Biochemist: The target is a DUF2835 family protein from Nitrospirota: MPEVRVFLDISAQEFLAYYQGRADAVLARANDGRTVQFPARVLRPFLTRQGIVGEFLIRFDEQQKFVAIQRLHEEAPPSRTSETS

The starting nanobody is: QVQLQESGGGLVQAGGSLRLSCAASGRISSPLAMGWYRQAPGKEREFVATISENGLINYADSVKGRFTISRDNAKNTVYLQMNSLKPEDTAVYYCAARETIRGRNIIILLSTGVYWGQGTQVTVSS

Predicted complex (target, then binder):
């Protein structure tokens, strides 16, 4: 199955190359030991002031082309009362 | 400005081995991913192998199991050990380097800062 789990720990400073138009791709070691490469741009939705930290699931098609990425849930404390209706 | 100097090419019989070296020098202001490409007569340049500063390695399918890439970070030198050579491996082998930004557990490949060596001939006779 062309799904790969990877832990990312990219500081905001390291990702500044993205905003300067210099970042092309990210090479990372997946949890299964393989080296995976994917476009740097796909990390944009996950960028915070602390950079990009967490475990991600990355899907590739049968030709090994990038399809999708999603953040895996961390264990969270029970939520407090939400402000949403 | 980065300069790349290849060495170790030559003539070898099929089944034999060669070791290529490529040293990077000049103004090296960022970590380099380094690797090898090759171009046979009448063909386009093709990827052979790469190694990142922190040791992430990729090989072309045609050389997996026969070639081994390694590097000496202190010398900014990359090596290509080529075993079980075939006449199809005959080509000019080019060293290439690409500027990167090293993260804690990843490498960011930059779209700029790509450098090439002059190439070294490898000829495998039957």
């Amino acid at each position: 199955m062309p799904e790969v789990r990877v832990f990312l720990d990219i500081s905001a400073q390291e990702f500044l190359a993205y905003y300067q138009g210099r970042a092309d791709a990210v090479l990372a070691r997946a949890n299964d030991g393989r080296t995976v490469q994917f476009p740097a741009r796909v990390l944009r939705p996950f960028l915070t002031r602390q950079g990009i930290v967490g475990e991600f699931l990355i899907r590739f098609d049968e030709q090994q082309k990038f399809v999708a990425i999603q953040r895996l849930h961390e264990e969270a404390p029970p939520s407090r009362t939400s402000e949403t209706s | 400005q980065v300069q790349l100097q290849e060495s170790g090419g030559g003539l070898v019989q099929a089944g034999g081995s060669l070791r290529l070296s490529c040293a990077a020098s000049g103004r090296i202001s960022s970590p380099l991913a380094m690797g090898w490409y090759r171009q046979a007569p009448g063909k386009e340049r093709e990827f052979v192998a790469t190694i990142s500063e922190n040791g992430l390695i990729n090989y072309a399918d045609s050389v997996k199991g026969r070639f081994t890439i390694s590097r000496d970070n202190a010398k900014n030198t990359v090596y290509l050990q080529m075993n079980s050579l075939k006449p199809e491996d005959t080509a000019v082998y080019y060293c290439a380097a690409r500027e990167t930004i090293r993260g804690r557990n990843i490498i960011i490949l930059l779209s700029t800062g790509v450098y090439w060596g002059q190439g070294t001939q490898v000829t495998v006779s039957s």

Structural biologist: All the structures and binding outcomes we discuss are computed predictions, not measurements.

Biochemist: Numbering sequentially along each chain, the first round makes L56N and G103L in the binder. L56 in CDR2 rests against target L27, A28 and R29, while G103 in CDR3 grazes target E14. Which way does binding move?

Structural biologist: Predicted binding deteriorates, so the start remains the incumbent. No reliable pose emerges. Polar asparagine may suit that patch less than leucine, but either mutation could be responsible.

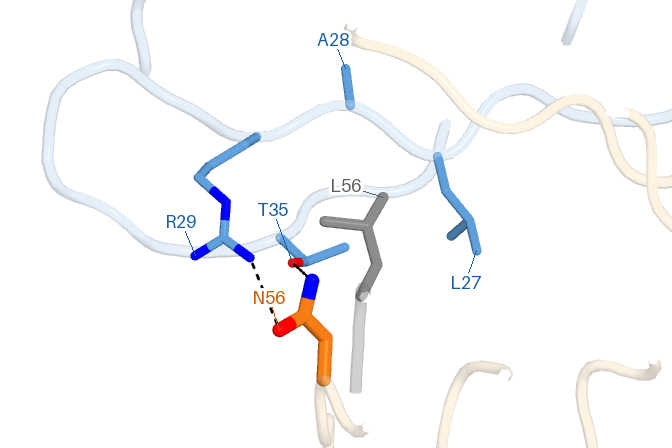
L56N is shown with the old side chain gray, the new one orange, and target L27, A28, R29 and T35 blue. Throughout, dashed lines are the polar contacts of just the one model drawn; the description keeps to bonds found in a majority of the models.

Biochemist: In CDR3, R102 skims target E14, and I107 makes a backbone hydrogen bond with target L27. Do R102L and I107V weaken or strengthen binding?

Structural biologist: They strengthen it in the prediction, and both carry forward. The new residues make the same contacts as the old, which leaves the gain unexplained.

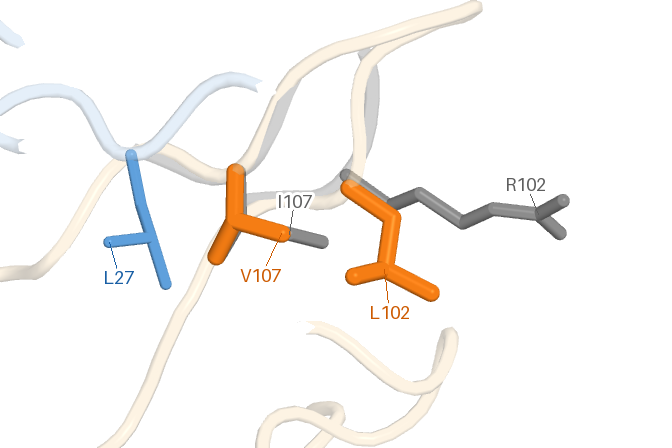
I107V and R102L are shown with target L27.

Biochemist: Binder N105 hydrogen-bonds to the backbone of target F7 and D9. Binder L109 pairs its backbone with target D24 and A25 and leans on A25. What do N105E and L109N do to affinity?

Structural biologist: They lower predicted affinity sharply, and the pose is too uncertain to read. Glutamate might be repelled by target D9, and asparagine might sacrifice nonpolar packing, but the effects can't be separated.

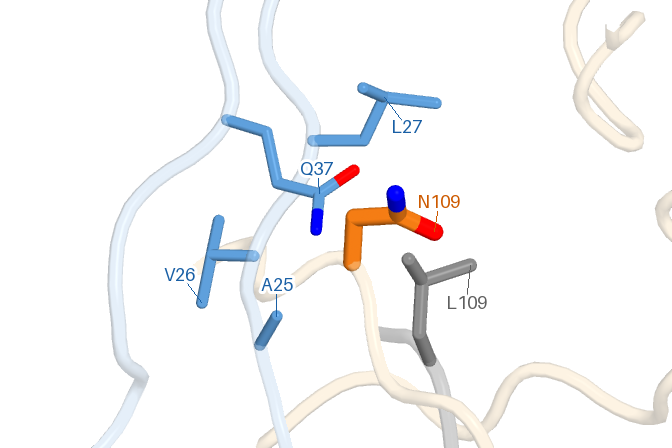
L109N is laid onto the earlier design's pose beside target A25, V26, L27 and Q37.

Biochemist: Binder I106 nestles against target I10, V26 and A28. What would you anticipate from I106G?

Structural biologist: Essentially no predicted change, so the incumbent stays. Glycine only brushes target L27, and the pose shifts. Binder V107 loses its backbone bond to target L27 but meets target L8 and I10, while binder R104 gains a backbone bond to target D9. The rearrangement may offset the missing side chain.

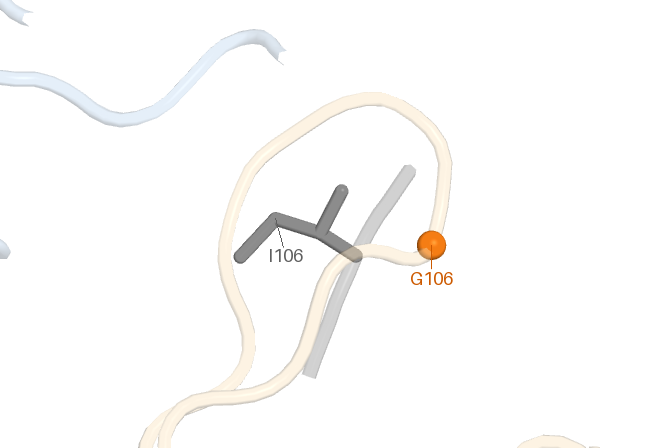
I106G is shown with the old binder laid onto the new pose and no target residue near enough to draw.

Biochemist: And if I106Y replaces that same isoleucine, in which direction does binding go?

Structural biologist: Modelled binding improves, and Y106 joins the incumbent. It lies against target D9, I10 and A28, and hydrogen-bonds to E14 and the D9 backbone. Binder N105 also gains bonds to the backbone of target R29. Tyrosine probably suits this mixed site because its ring covers nonpolar surface while its hydroxyl can reach an acid.

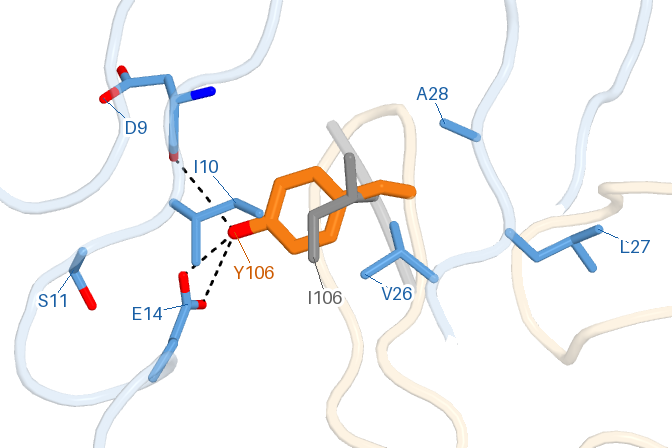
I106Y is shown among target D9, I10, E14, V26 and A28.

Biochemist: Binder L56 still sits on target L27, A28 and R29. Does L56W strengthen or weaken binding?

Structural biologist: It greatly weakens predicted binding. Tryptophan keeps those neighbours and adds target T35, but hydrogen bonds disappear from binder I57 to target T35, binder N105 to target R29, and binder Y106 to target D9. The bulky ring may nudge the loops out of place.

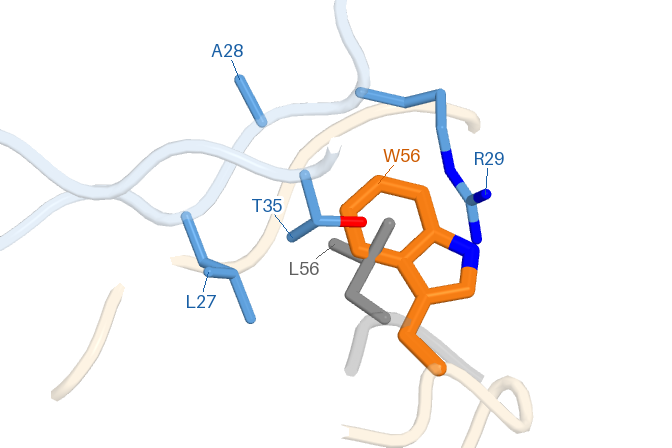
L56W is shown against target L27, A28, R29 and T35.

Biochemist: Binder V107 both touches target L27 and pairs with its backbone. Tell me what V107L does to affinity.

Structural biologist: It lowers computed affinity. Both contacts survive, so they offer no explanation. Valine branches close to the backbone and favors an extended strand, which may help it lie along the target's strand.

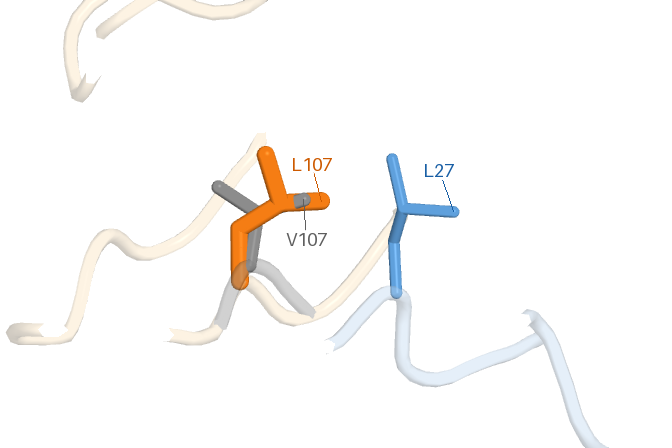
V107L is shown beside target L27.

Biochemist: A33 in CDR1 has no consistent target contact, and S111 in CDR3 hydrogen-bonds to the backbone of target G21 and R22. What do you expect from A33L with S111R?

Structural biologist: A predicted improvement, and both mutations are kept. L33 reaches target L27. R111 bonds to the backbone of target G21, R22 and A23, and lies against D24 in a salt bridge. The added nonpolar contact, the charge pairing or both could account for it.

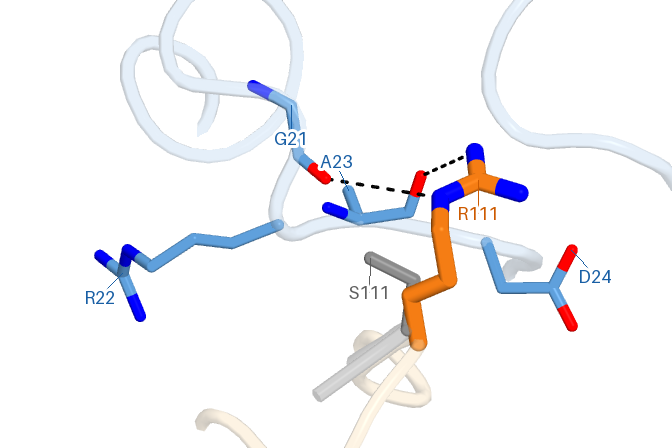
S111R is shown with target G21, R22, A23 and D24.

Biochemist: R111T then replaces the arginine holding that target loop and D24. Which way does binding change?

Structural biologist: Steeply downward, by prediction. Threonine scarcely reaches target R22, A23 and D24. The pose shifts, and binder N105 loses bonds to target F7 and R29. Releasing this end of CDR3 seems to disturb the rest.

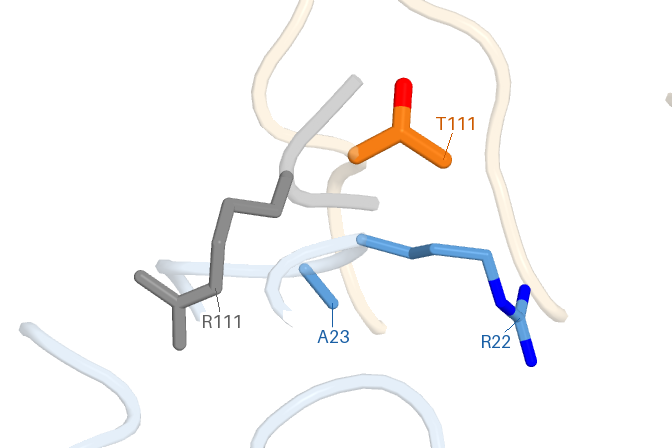
R111T is shown near target R22 and A23, with the old binder laid onto the new pose.

Biochemist: Suppose R111T comes with G103A, at the binder glycine that grazes target E14. Is binding weaker or stronger than the incumbent's?

Structural biologist: Weaker in the prediction. A103 meets target I10, but T111 again hardly engages the target loop, and binder I108 and L110 lose their packing on target E14 and R22, respectively. Threonine is the likely liability, given its result alone.

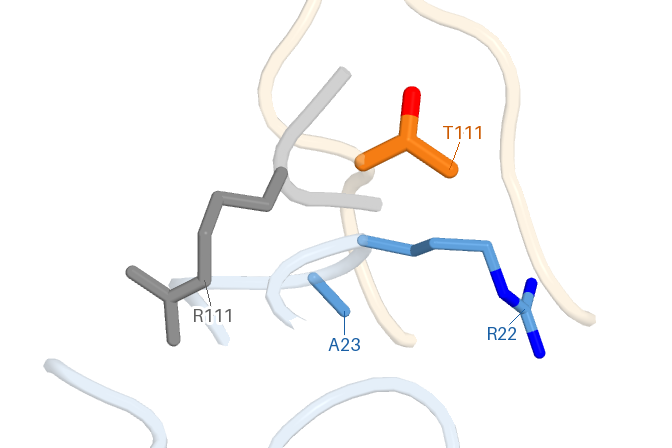
R111T is shown beside target R22 and A23, with the old binder laid onto this variant's pose.

Biochemist: Binder L33 touches target L27, and the backbone of binder I57 hydrogen-bonds to target T35. How do L33V and I57P affect affinity?

Structural biologist: They reduce modelled affinity. The shorter valine nearly loses target L27, while proline keeps the T35 bond. Lost reach or a constrained CDR2 backbone could be the cause.

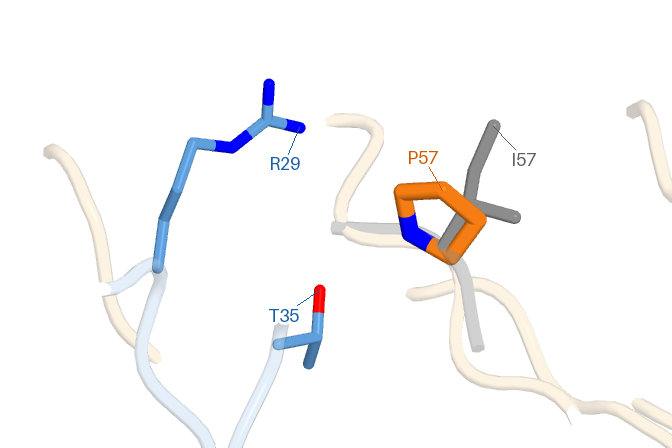
I57P is shown near target R29 and T35.

Biochemist: What would you anticipate from L56I with R111S? That changes the leucine on target L27, A28 and R29, and the arginine on target G21 through D24.

Structural biologist: About the same predicted binding, so the incumbent holds. I56 contacts target L27, A28 and T35. S111 gives up the salt bridge but bonds to the backbone of target G21 and R22. Since threonine loses those bonds, holding the loop may matter more than charge, though L56I could mask a cost.

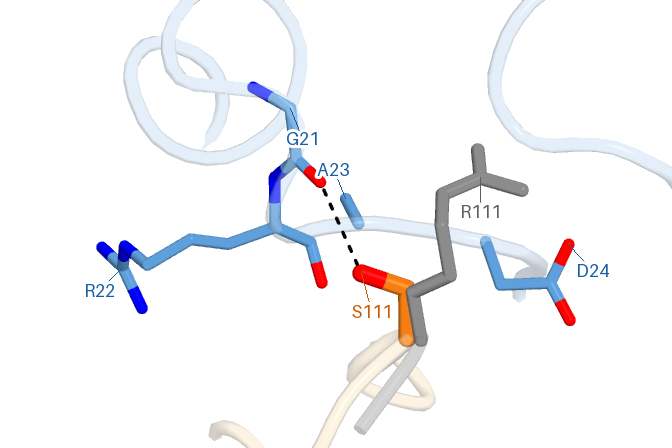
R111S is shown with target G21, R22, A23 and D24.

Biochemist: N58 in CDR2 rests on target T35. Does N58L move binding up or down?

Structural biologist: No real movement is predicted, and N58 stays. Leucine also rests on T35, suggesting that this contact needs no polar group. Elsewhere, binder R111 gains packing on target R22, while binder L33 and L109 lose target L27 and Q37, respectively.

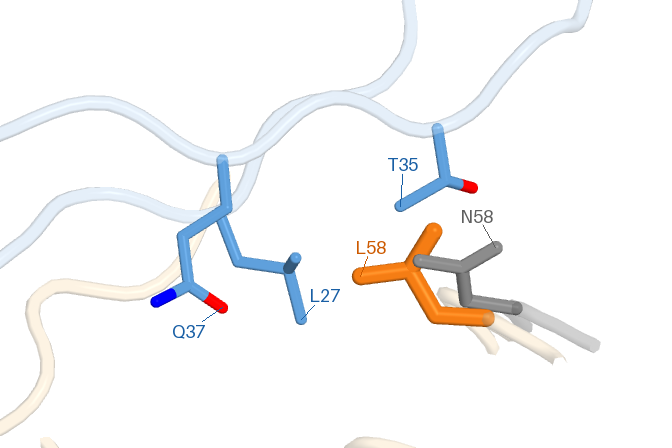
N58L is shown beside target L27, T35 and Q37.

Biochemist: Back at the binder leucine on target L27, A28 and R29, does L56F weaken or strengthen binding?

Structural biologist: It weakens computed binding. Phenylalanine adds target T35 to those contacts, but binder N105 loses its backbone pairing with target R29. As with tryptophan, the ring may be too bulky for CDR3 to settle nearby.

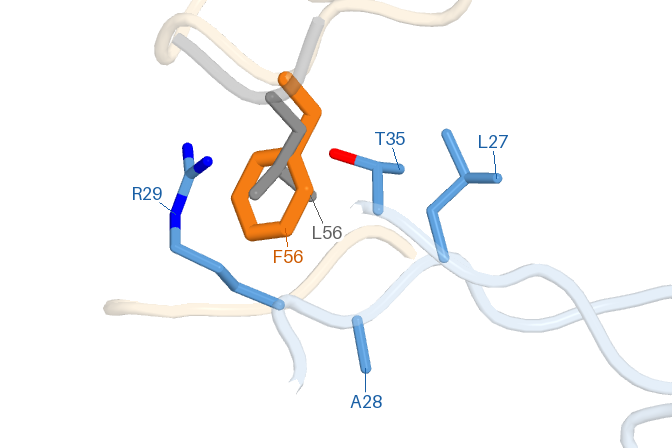
L56F is shown against target L27, A28, R29 and T35.

Biochemist: Binder L109 pairs with the backbone of target D24 and A25 and touches A25 and Q37. Binder L110 lies against target R22. What do L109M and L110R do to affinity?

Structural biologist: Predicted affinity falls a long way. Methionine preserves the leucine's contacts, but R110 only skims target R22, A23 and D24, and binder R98 stops packing against D24. Placing a positive charge beside target R22 is a plausible cause, although methionine may contribute.

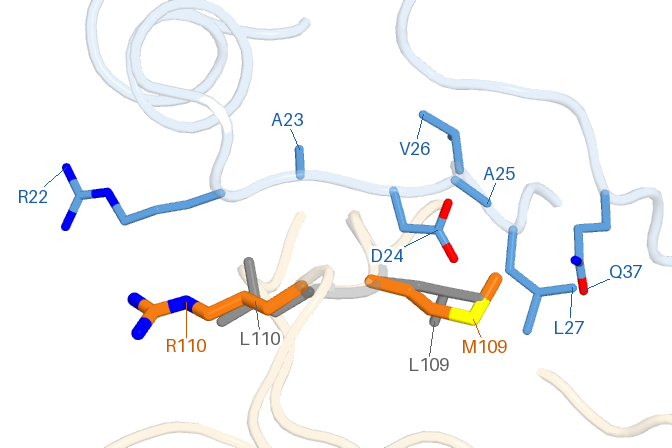
L109M and L110R are shown with target R22, A23, D24, A25 and Q37.

Biochemist: What do you expect from L109Y alone, replacing the leucine on target A25 and Q37?

Structural biologist: A large predicted decline. Tyrosine keeps the backbone pairing and packing, adding target L27 and a hydrogen bond to Q37. However, binder L33, R98 and I108 lose their packing on target L27, D24 and E14, respectively. The ring seems to win its contacts at other residues' expense.

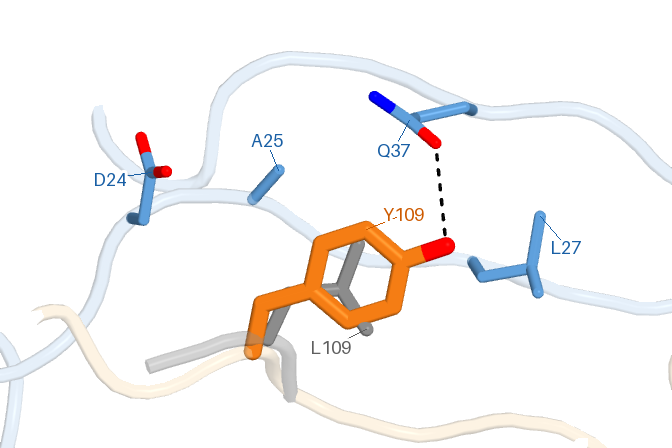
L109Y is shown among target D24, A25, L27 and Q37.

Biochemist: L109I changes that same leucine, and L102V changes a binder residue that just brushes target E14. Which way does the pair take binding?

Structural biologist: Neither way appreciably in the prediction, so neither is kept. V102 remains peripheral, and I109 retains the backbone pairing and target A25 but not Q37. A nonpolar side chain of leucine's size appears to be tolerated.

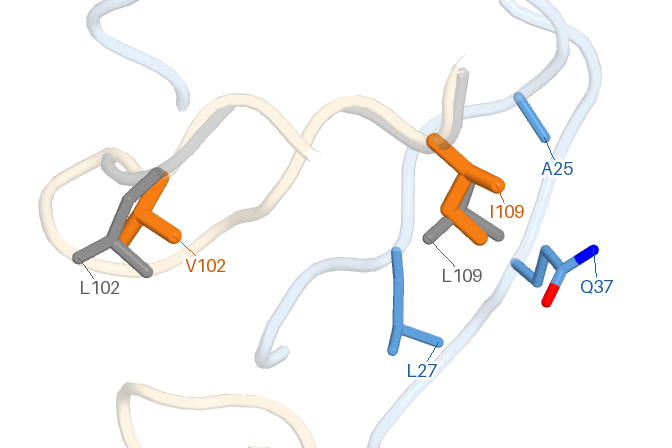
L109I and L102V are shown with target A25, L27 and Q37.

Biochemist: Which design comes out best overall?

Structural biologist: The incumbent carrying A33L, R102L, I106Y, V107 from I107V, and S111R, which is predicted to bind far better than the start and has a confidently modelled interface: QVQLQESGGGLVQAGGSLRLSCAASGRISSPLLMGWYRQAPGKEREFVATISENGLINYADSVKGRFTISRDNAKNTVYLQMNSLKPEDTAVYYCAARETILGRNYVILLRTGVYWGQGTQVTVSS

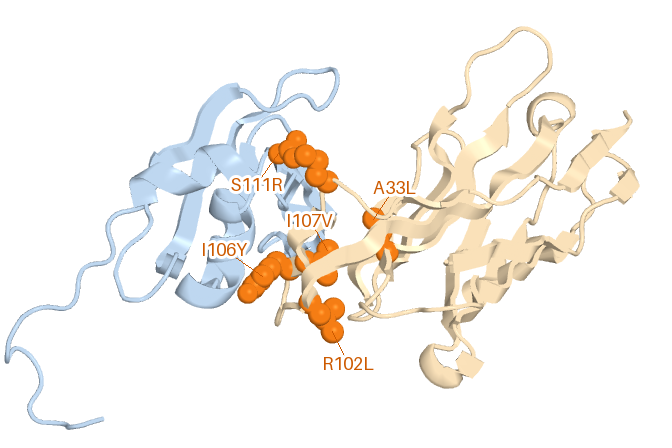
The whole final complex is shown with the target pale blue, the binder pale orange, and side chains that differ from the start as orange spheres.

Biochemist: So what does this target want from a binder?

Structural biologist: The predictions favor a CDR3 that runs along the target's strand, with binder positions 105, 107, 109 and 111 pairing backbone to backbone between target R29 and R22. Tyrosine at 106, spanning target I10, A28 and E14, is the one gain traced to a single mutation. Valine is preferred over leucine at 107, and 109 suits leucine or isoleucine. At 111, arginine or serine holds the target loop. In the best design, binder R104 pairs with acidic target D9, and binder R98 and R111 with target D24.

Around target L27, the predictions favor medium-sized aliphatic side chains: leucine or perhaps isoleucine at binder 56, and probably leucine at 33. They disfavor aromatic rings at 56, tyrosine at 109 and threonine at 111. Asparagine at 56 or 109, glutamate at 105, proline at 57 and arginine at 110 are also suspect, though each appears only alongside another mutation. A larger side chain seems to help only where the rest of the interface can stay in place.